Recognition of an ASCH domain-containing protein by a minibinder

An arginine stands out from a helix on this target, an ASCH domain-containing protein from unclassified Candidatus Saccharibacteria, within reach of the acidic side chains of an 86-residue minibinder. The effects on binding described here, like the structures behind them, come from computation rather than measurement.

Target sequence: MLAYHEVSLDQLGSVLENGLRQGNRGSKGDDKMIVETDEYLDVRCPKHLKAQGVSRAKNIYAYIRSGDEIIDIVDGSRVSIEEFVERSRGGLLEISVDDRRCFVSDLDTYDALKAAIEGRVNRSELERLADSYWSKVKPVTESADYRRPELMITYDLSPIDLTRLS

Starting binder: MELFRGIDELRNYEEFRRLAERMSPEDSAELIDYRQDLFELADDNPGDERIQRKIEVAQKVLDIYAELRLEASRRSGGGSSSSSRR

This is the structural model for those sequences.
């Protein structure tokens, strides 16, 4: 299946030569709350997902395609591939992925947990939010009608799987 | 929670960093849970300075831990796993 991944211009040459690897956060800015949230989730990852390589901290992420449109993770808007290329600030890659090794997650529940970790909610509410997130992680081959879906790729992509669009 | 015994006795960045360097991802998750438990205790015991100090140190240690993890990730090189987010 085809999906879409943004890479900074500084990383684009290396990614086109070496591919995309698990566990690399890249040169993106410092977001301590993403680190904390991902590790909080990974400690609580259900065994059946973990056994299939699911990990917030390690997986490669991509935008999901619906028809001829990309679902933007920022606001859930459907955007043509051409328009998404124009708006991209870095290299946009079209990636070929094995859908049997990919999952979809709900970014709304992820962001709710991240906001709760930043706030003063009690431990029980954090645990509930983490469980809610994981309950909505599904194989991409299953139907999921999320407002802000995110593709999780559980394996490394080689250069042959990548096509630069911008 | 043995790793966090006496956390309110830590005094400066070097001591906070020393604890953060010893932490695993599991320890980080436990410290978050501990801090959230401390928020409840603080609500039940307003003005307890020791509880407030524990919260303060826990937050500083978590911040340093996250910085260490980000630094380690940048040193590994290669592609980005989180570049699709804004």
């Amino acid at each position: 299946m085809l999906a879409y991944h943004e890479v900074s211009l500084d990383q684009l040459g290396s990614v086109l030569e070496n591919g995309l690897r698990q566990g690399n956060r890249g040169s993106k800015g410092d977001d301590k709350m993403i680190v904390e949230t991902d590790e909080y989730l990974d400690v609580r990852c259900p065994k059946h997902l973990k056994a299939q390589g699911v990990s917030r901290a390690k997986n490669i992420y991509a935008y999901i395609r619906s028809g001829d449109e990309i679902i933007d993770i920022v606001d859930g808007s459907r955007v043509s591939i051409e328009e998404f290329v124009e708006r991209s600030r870095g290299g946009l890659l079209e990636i070929s992925v094995d859908d049997r090794r990919c999952f979809v997650s709900d970014l709304d529940t992820y962001d709710a947990l991240k906001a709760a970790i930043e706030g003063r909610v009690n431990r029980s509410e954090l645990e509930r939010l983490a469980d809610s997130y994981w309950s909505k992680v599904k194989p991409v081959t299953e139907s999921a009608d999320y407002r802000r879906p995110e593709l999780m790729i559980t394996y490394d992509l080689s250069p042959i799987d990548l096509t630069r669009l911008s | 929670m043995e790793l966090f015994r006496g956390i309110d006795e830590l005094r400066n960045y070097e001591e906070f960093r020393r604890l953060a360097e010893r932490m695993s991802p599991e320890d980080s998750a436990e410290l978050i849970d501990y801090r959230q438990d401390l928020f409840e205790l603080a609500d039940d015991n307003p003005g307890d300075e020791r509880i407030q100090r524990k919260i303060e140190v826990a937050q500083k240690v978590l911040d340093i831990y996250a910085e260490l993890r980000l630094e380690a990730s940048r040193r590994s090189g290669g592609g980005s796993s989180s570049s699709s987010r804004r």

That arginine is the target's Arg123. The binder's second helix lies against it and the target's Tyr40, and passes the stretch from Ile117 to Asn122. The third helix faces the target's Lys32, Val35, Glu36 and Glu39, and a tail rich in glycine and serine trails over the adjoining surface. Every mutation is made in the binder, and each design is compared with its parent, the best design up to that point.

The first design combines leucine 70 to arginine with arginine 85 to methionine, and is expected to reduce affinity. On the third helix, Leu70 lies against the target's Asp30 and Val35, whereas arginine touches Gly29 and Asp30 and gives up the valine. In the tail, Arg85 forms a salt bridge with the target's Asp111 and rests on Ile73 and Tyr110, while methionine meets only Lys28. Either the lost nonpolar contact or the lost charge pair could be responsible. The parent is kept.

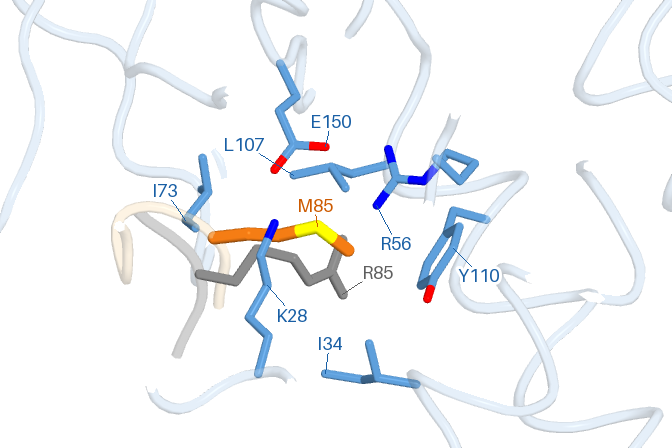
Arginine 85 to methionine, with the old side chain in gray, the new one in orange and target residues, including Lys28, Ile73 and Tyr110, in blue. Each close-up shows one of several predicted models, with close polar atoms joined by dashes; only those that persist from model to model count as bonds in the text.

Alanine 42 to valine, on the second helix, is predicted to leave the stability of the complex much as it was. Both side chains only graze the target's Arg120, so the added bulk apparently finds nothing to fill. Alanine stays.

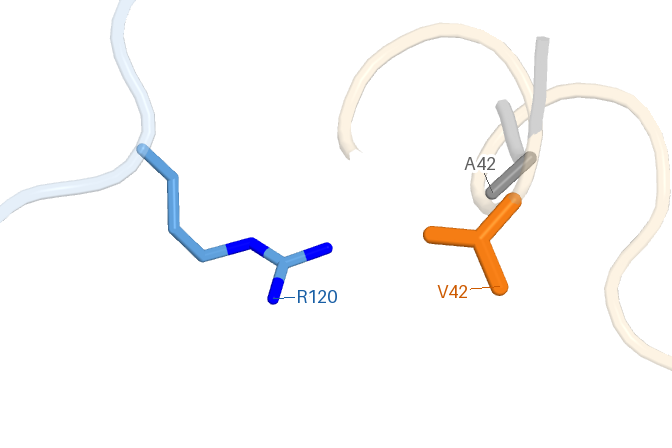
Alanine 42 to valine, shown with the target's Arg120.

With serine 76 to threonine and serine 83 to histidine together, no real change in affinity is expected. Threonine, like serine, merely brushes the target's Asn24 from the end of the third helix. In the tail, histidine reaches the target's Tyr110 where serine had no lasting partner, but a contact made from so flexible a segment may be worth little. Neither mutation is adopted.

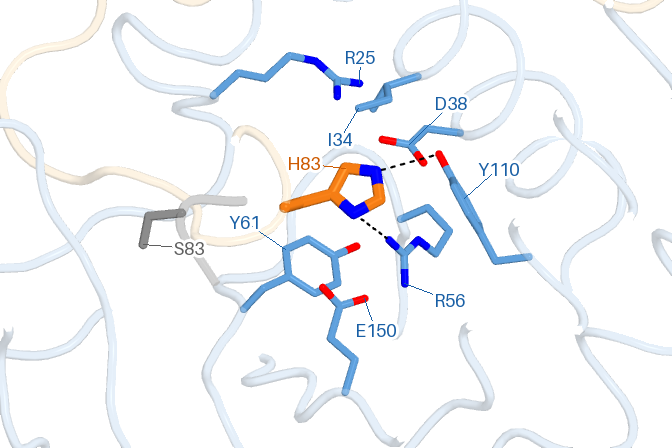
Serine 83 to histidine near the target's Tyr61 and Tyr110, with the old binder superimposed on the new pose.

Changing alanine 66 to serine is predicted neither to stabilize nor to destabilize the complex appreciably. Alanine sits on the third helix against the target's Lys32 and Val35. Serine keeps the lysine, loses the valine and forms a hydrogen bond with the target's Glu36. The polar gain and nonpolar loss seem to cancel, and the parent stands.

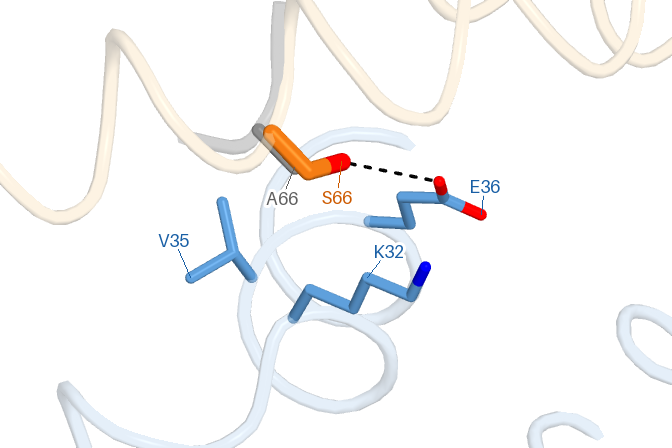
Alanine 66 to serine, with the target's Lys32, Val35 and Glu36.

The next design pairs leucine 62 to arginine with arginine 69 to lysine, and is expected to enhance affinity. Both positions are on the third helix. Leu62 hardly reaches the target's Glu36, but arginine lies along it, forms a salt bridge with it and donates a hydrogen bond to the backbone of the target's Ile117, a bond that the binder's Arg35 now relinquishes. Lys69 preserves the earlier contact with the target's Val35 and the salt bridge with its Glu39. The new interactions point toward Arg62, although neither mutation is tested alone. This design becomes the parent.

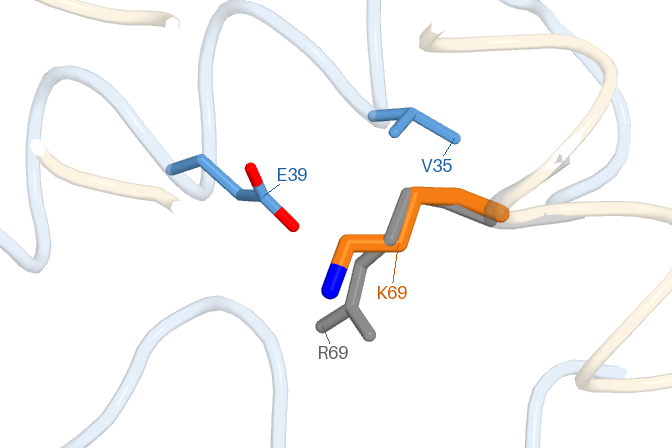
Arginine 69 to lysine, with the target's Val35 and Glu39.

Arginine 35 to lysine, on the second helix, is predicted to stabilize the complex. In this parent the arginine only skims the target's Ile117, Glu118 and Gly119, and lysine has no persistent contact at all, so the position's own contacts do not explain the gain. Elsewhere, the binder's Ile32 comes against the target's Glu36, and the binder's Asp63 pairs with the target's Lys32. Removing a bulky, underused group may let the helices settle more closely. Lys35 is carried forward.

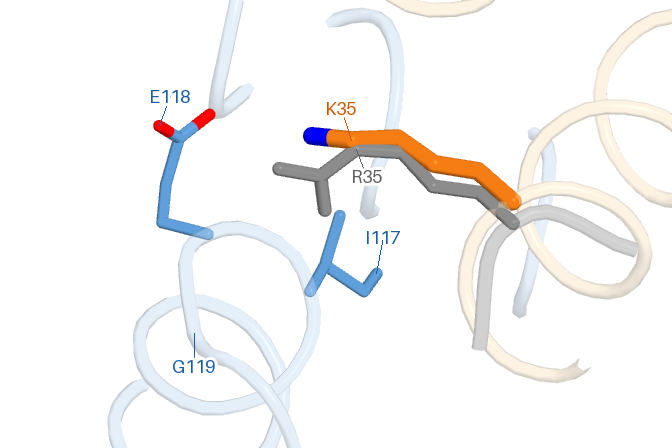
Arginine 35 to lysine, beside the target's Ile117, Glu118 and Gly119.

Affinity is expected to stay about level when glycine 6 is changed to asparagine. The position lies in a loop near the binder's amino terminus, and neither residue engages the target in any sustained way. Glycine is retained.

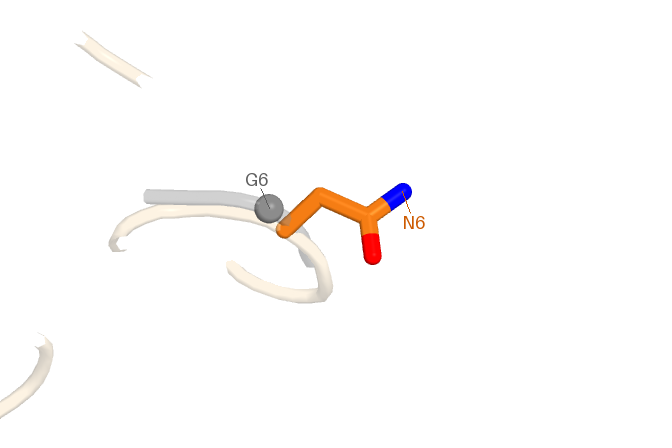
Glycine 6 to asparagine, with no target residue near enough to be drawn.

Glutamine 36 to histidine is expected to enhance affinity. From the second helix, glutamine forms hydrogen bonds with the target's backbone at Ala116, Gly119 and Val121, and touches Val121, Asn122 and Leu126. Histidine bonds to the backbone at Ile117 and Val121 and nestles against Ile117, Asn122 and Leu126. Its ring plausibly suits a site that mixes exposed backbone with aliphatic side chains, since it offers both polar nitrogens and a flat face, and has less flexibility to lose on binding. His36 joins the parent.

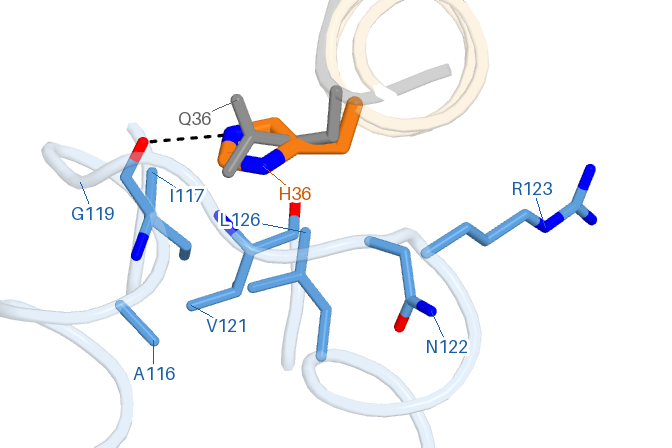
Glutamine 36 to histidine, among the target's Ala116, Ile117, Gly119, Val121, Asn122 and Leu126.

Together, aspartate 63 to leucine and arginine 86 to tyrosine are predicted to destabilize the complex severely. Asp63, on the third helix, lies against the target's Lys32, which leucine scarcely touches. At the tip of the tail, Arg86 contacts the target's Ile73 and forms a salt bridge with Asp111, while tyrosine lies on Leu107 and Tyr110 instead. The binder's Arg62 also loses its bond to the target's Ile117. Each mutation removes a charge that complements the nearby target surface, and the cost cannot be divided between them. Both are discarded.

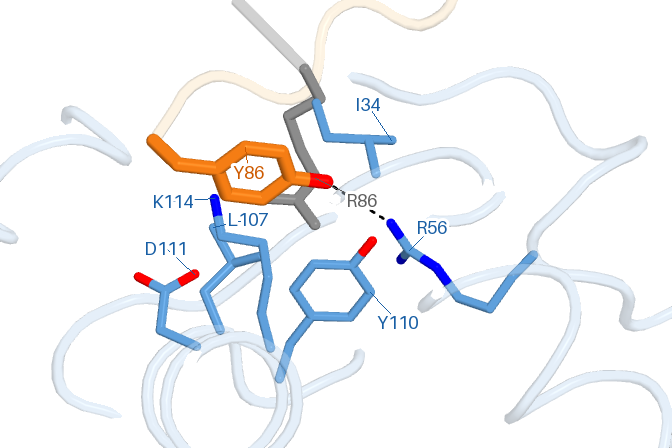
Arginine 86 to tyrosine near the target's Leu107, Tyr110 and Asp111, with the old binder superimposed on the new pose.

Serine 80 to glycine makes little difference to the predicted stability of the complex. This tail serine forms a hydrogen bond with the target's Asn24, whereas glycine just grazes Gln11. The bond appears dispensable, perhaps because water can readily replace it. The parent is unchanged.

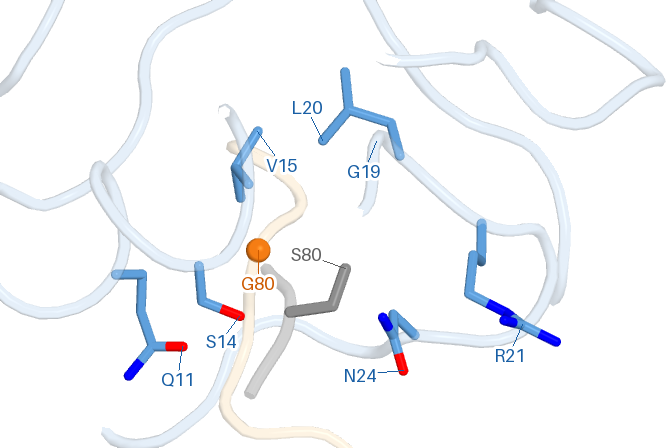
Serine 80 to glycine, with the target's Gln11, Arg21 and Asn24.

A design carrying isoleucine 32 to tyrosine and lysine 69 to glutamate is expected to reduce affinity sharply. On the second helix, tyrosine touches the same target residues as isoleucine, namely Glu36, Tyr40 and Ile117. Glu69 still meets the target's Val35, but the salt bridge with Glu39 gives way to a negative charge close to both Glu36 and Glu39. Repulsion is a likely cause, though the larger ring may also crowd the binder's Arg62, which loses its bond to the target's Ile117. Neither mutation is kept.

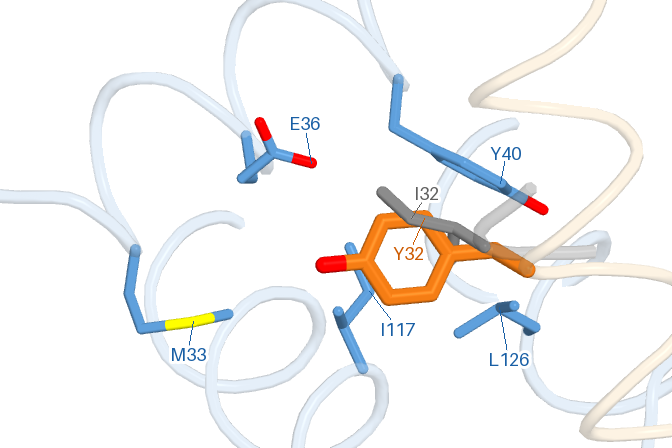
Isoleucine 32 to tyrosine, with the target's Glu36, Tyr40 and Ile117.

Histidine 36 to phenylalanine is predicted to destabilize the complex greatly. The new ring makes ample contact with the target, at Ile117, Gly119, Arg120, Val121 and Leu126, but has no nitrogen with which to maintain histidine's hydrogen bonds. It probably covers backbone polar groups without giving them a partner, a cost that nonpolar contact does not repay. Histidine remains.

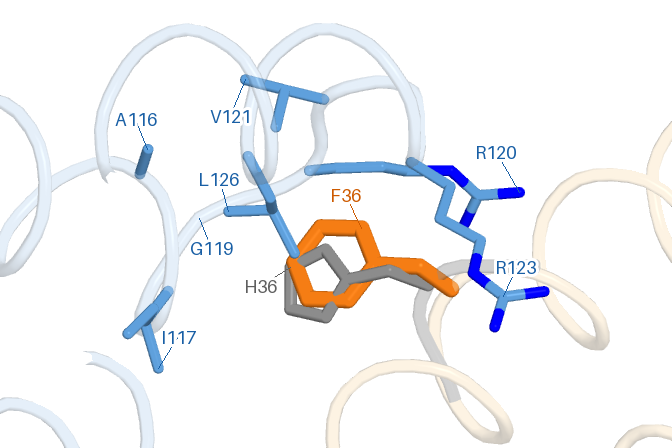
Histidine 36 to phenylalanine, among the target's Ile117, Gly119, Arg120, Val121 and Leu126.

At the same position, histidine 36 to tryptophan is expected to reduce affinity by a wide margin. Tryptophan makes only glancing contact with the target's Val121 and Arg123, and histidine's backbone hydrogen bonds are gone, as is the bond from the binder's Arg62 to the target's Ile117. The indole has a hydrogen-bond donor but seems too large to seat it here. The parent keeps His36.

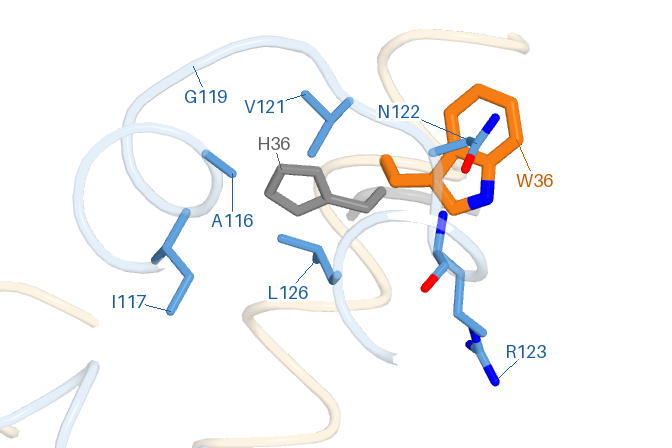
Histidine 36 to tryptophan, with the target's Ile117, Val121, Arg123 and Leu126.

No clear shift in affinity is expected from glutamate 40 to leucine, on the second helix. Glutamate both touches the target's Asn122 and forms a hydrogen bond with it, while leucine keeps only the touch. That bond apparently adds little, and the mutation is not taken up.

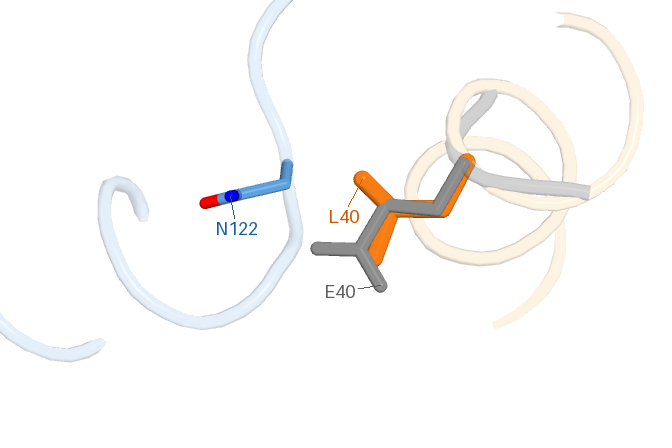
Glutamate 40 to leucine, beside the target's Asn122.

Tyrosine 65 to leucine is predicted to destabilize the complex. From the third helix, tyrosine rests against the target's Glu39 and forms a hydrogen bond with it. Leucine, shorter and without a hydroxyl, has no steady hold on the target. The binder's Ser28 picks up a bond to Glu39, but this appears not to make up the loss. Tyr65 is retained.

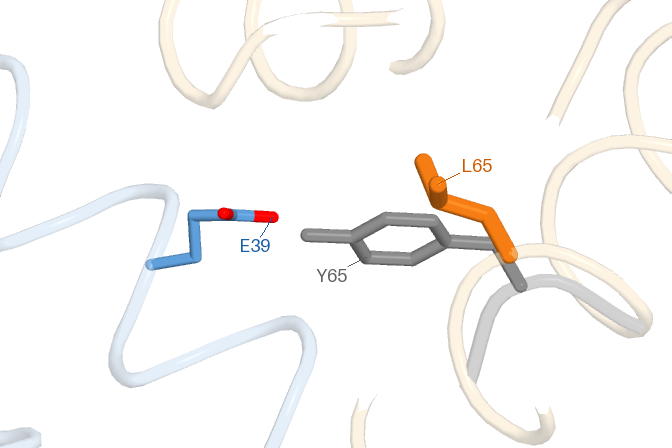
Tyrosine 65 to leucine, with the target's Glu39.

For isoleucine 32 to glutamate, the prediction is a strongly destabilized complex. Glutamate still lies against the target's Tyr40 and Ile117, but it brings a carboxylate into these largely nonpolar surroundings and close to the target's Glu36. The binder's Arg62 again loses its bond to Ile117. Charge repulsion and the cost of shedding water probably both contribute, and isoleucine stays.

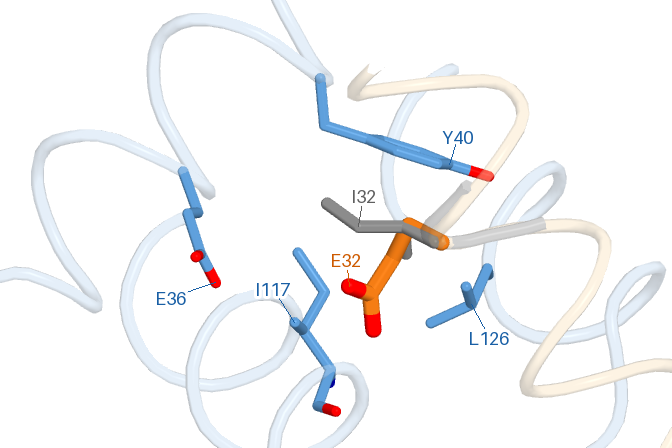
Isoleucine 32 to glutamate, with the target's Glu36, Tyr40 and Ile117.

The best design overall carries arginine 35 to lysine, glutamine 36 to histidine, leucine 62 to arginine and arginine 69 to lysine. Together these are expected to enhance affinity greatly over the starting binder, and the interface is modelled with confidence.

Final binder: MELFRGIDELRNYEEFRRLAERMSPEDSAELIDYKHDLFELADDNPGDERIQRKIEVAQKVRDIYAELKLEASRRSGGGSSSSSRR

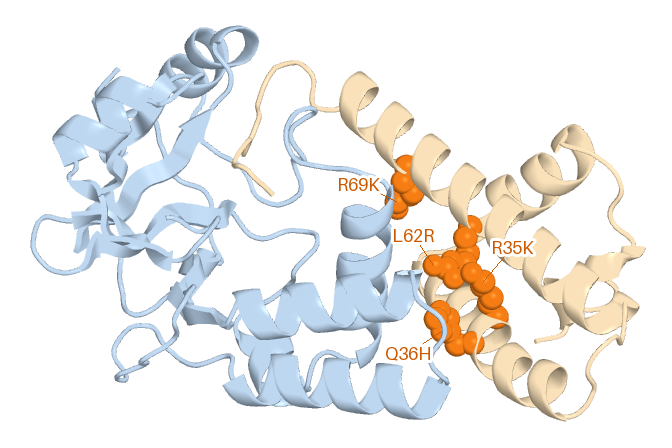
The whole final complex, with the target in pale blue, the binder in pale orange and the side chains that differ from the start as orange spheres.

On the binder's second helix, the predictions favor a compact, polar ring at position 36 that can bond to the target's backbone at Ile117 and Val121, with histidine ahead of glutamine and far ahead of phenylalanine or tryptophan. They favor isoleucine at position 32, against the target's Tyr40 and Ile117, and lysine over arginine at position 35. The binder's Asp33 and Asp37 pair with the target's Arg123, and its Asp43 with Arg120, although their importance is untested.

On the third helix, the favored arrangement answers the target's Glu36 and Glu39 with positive charges at positions 62 and 69 and a tyrosine hydroxyl at 65. Binder positions 6, 40, 42, 66, 76, 80 and 83 tolerate the substitutions tried. On the evidence of paired mutations only, Asp63, Leu70, Arg85 and Arg86 are best left in place. Above all, the predictions argue against putting an acid beside the target's glutamates, or a purely nonpolar or oversized ring where its backbone needs a hydrogen-bond partner.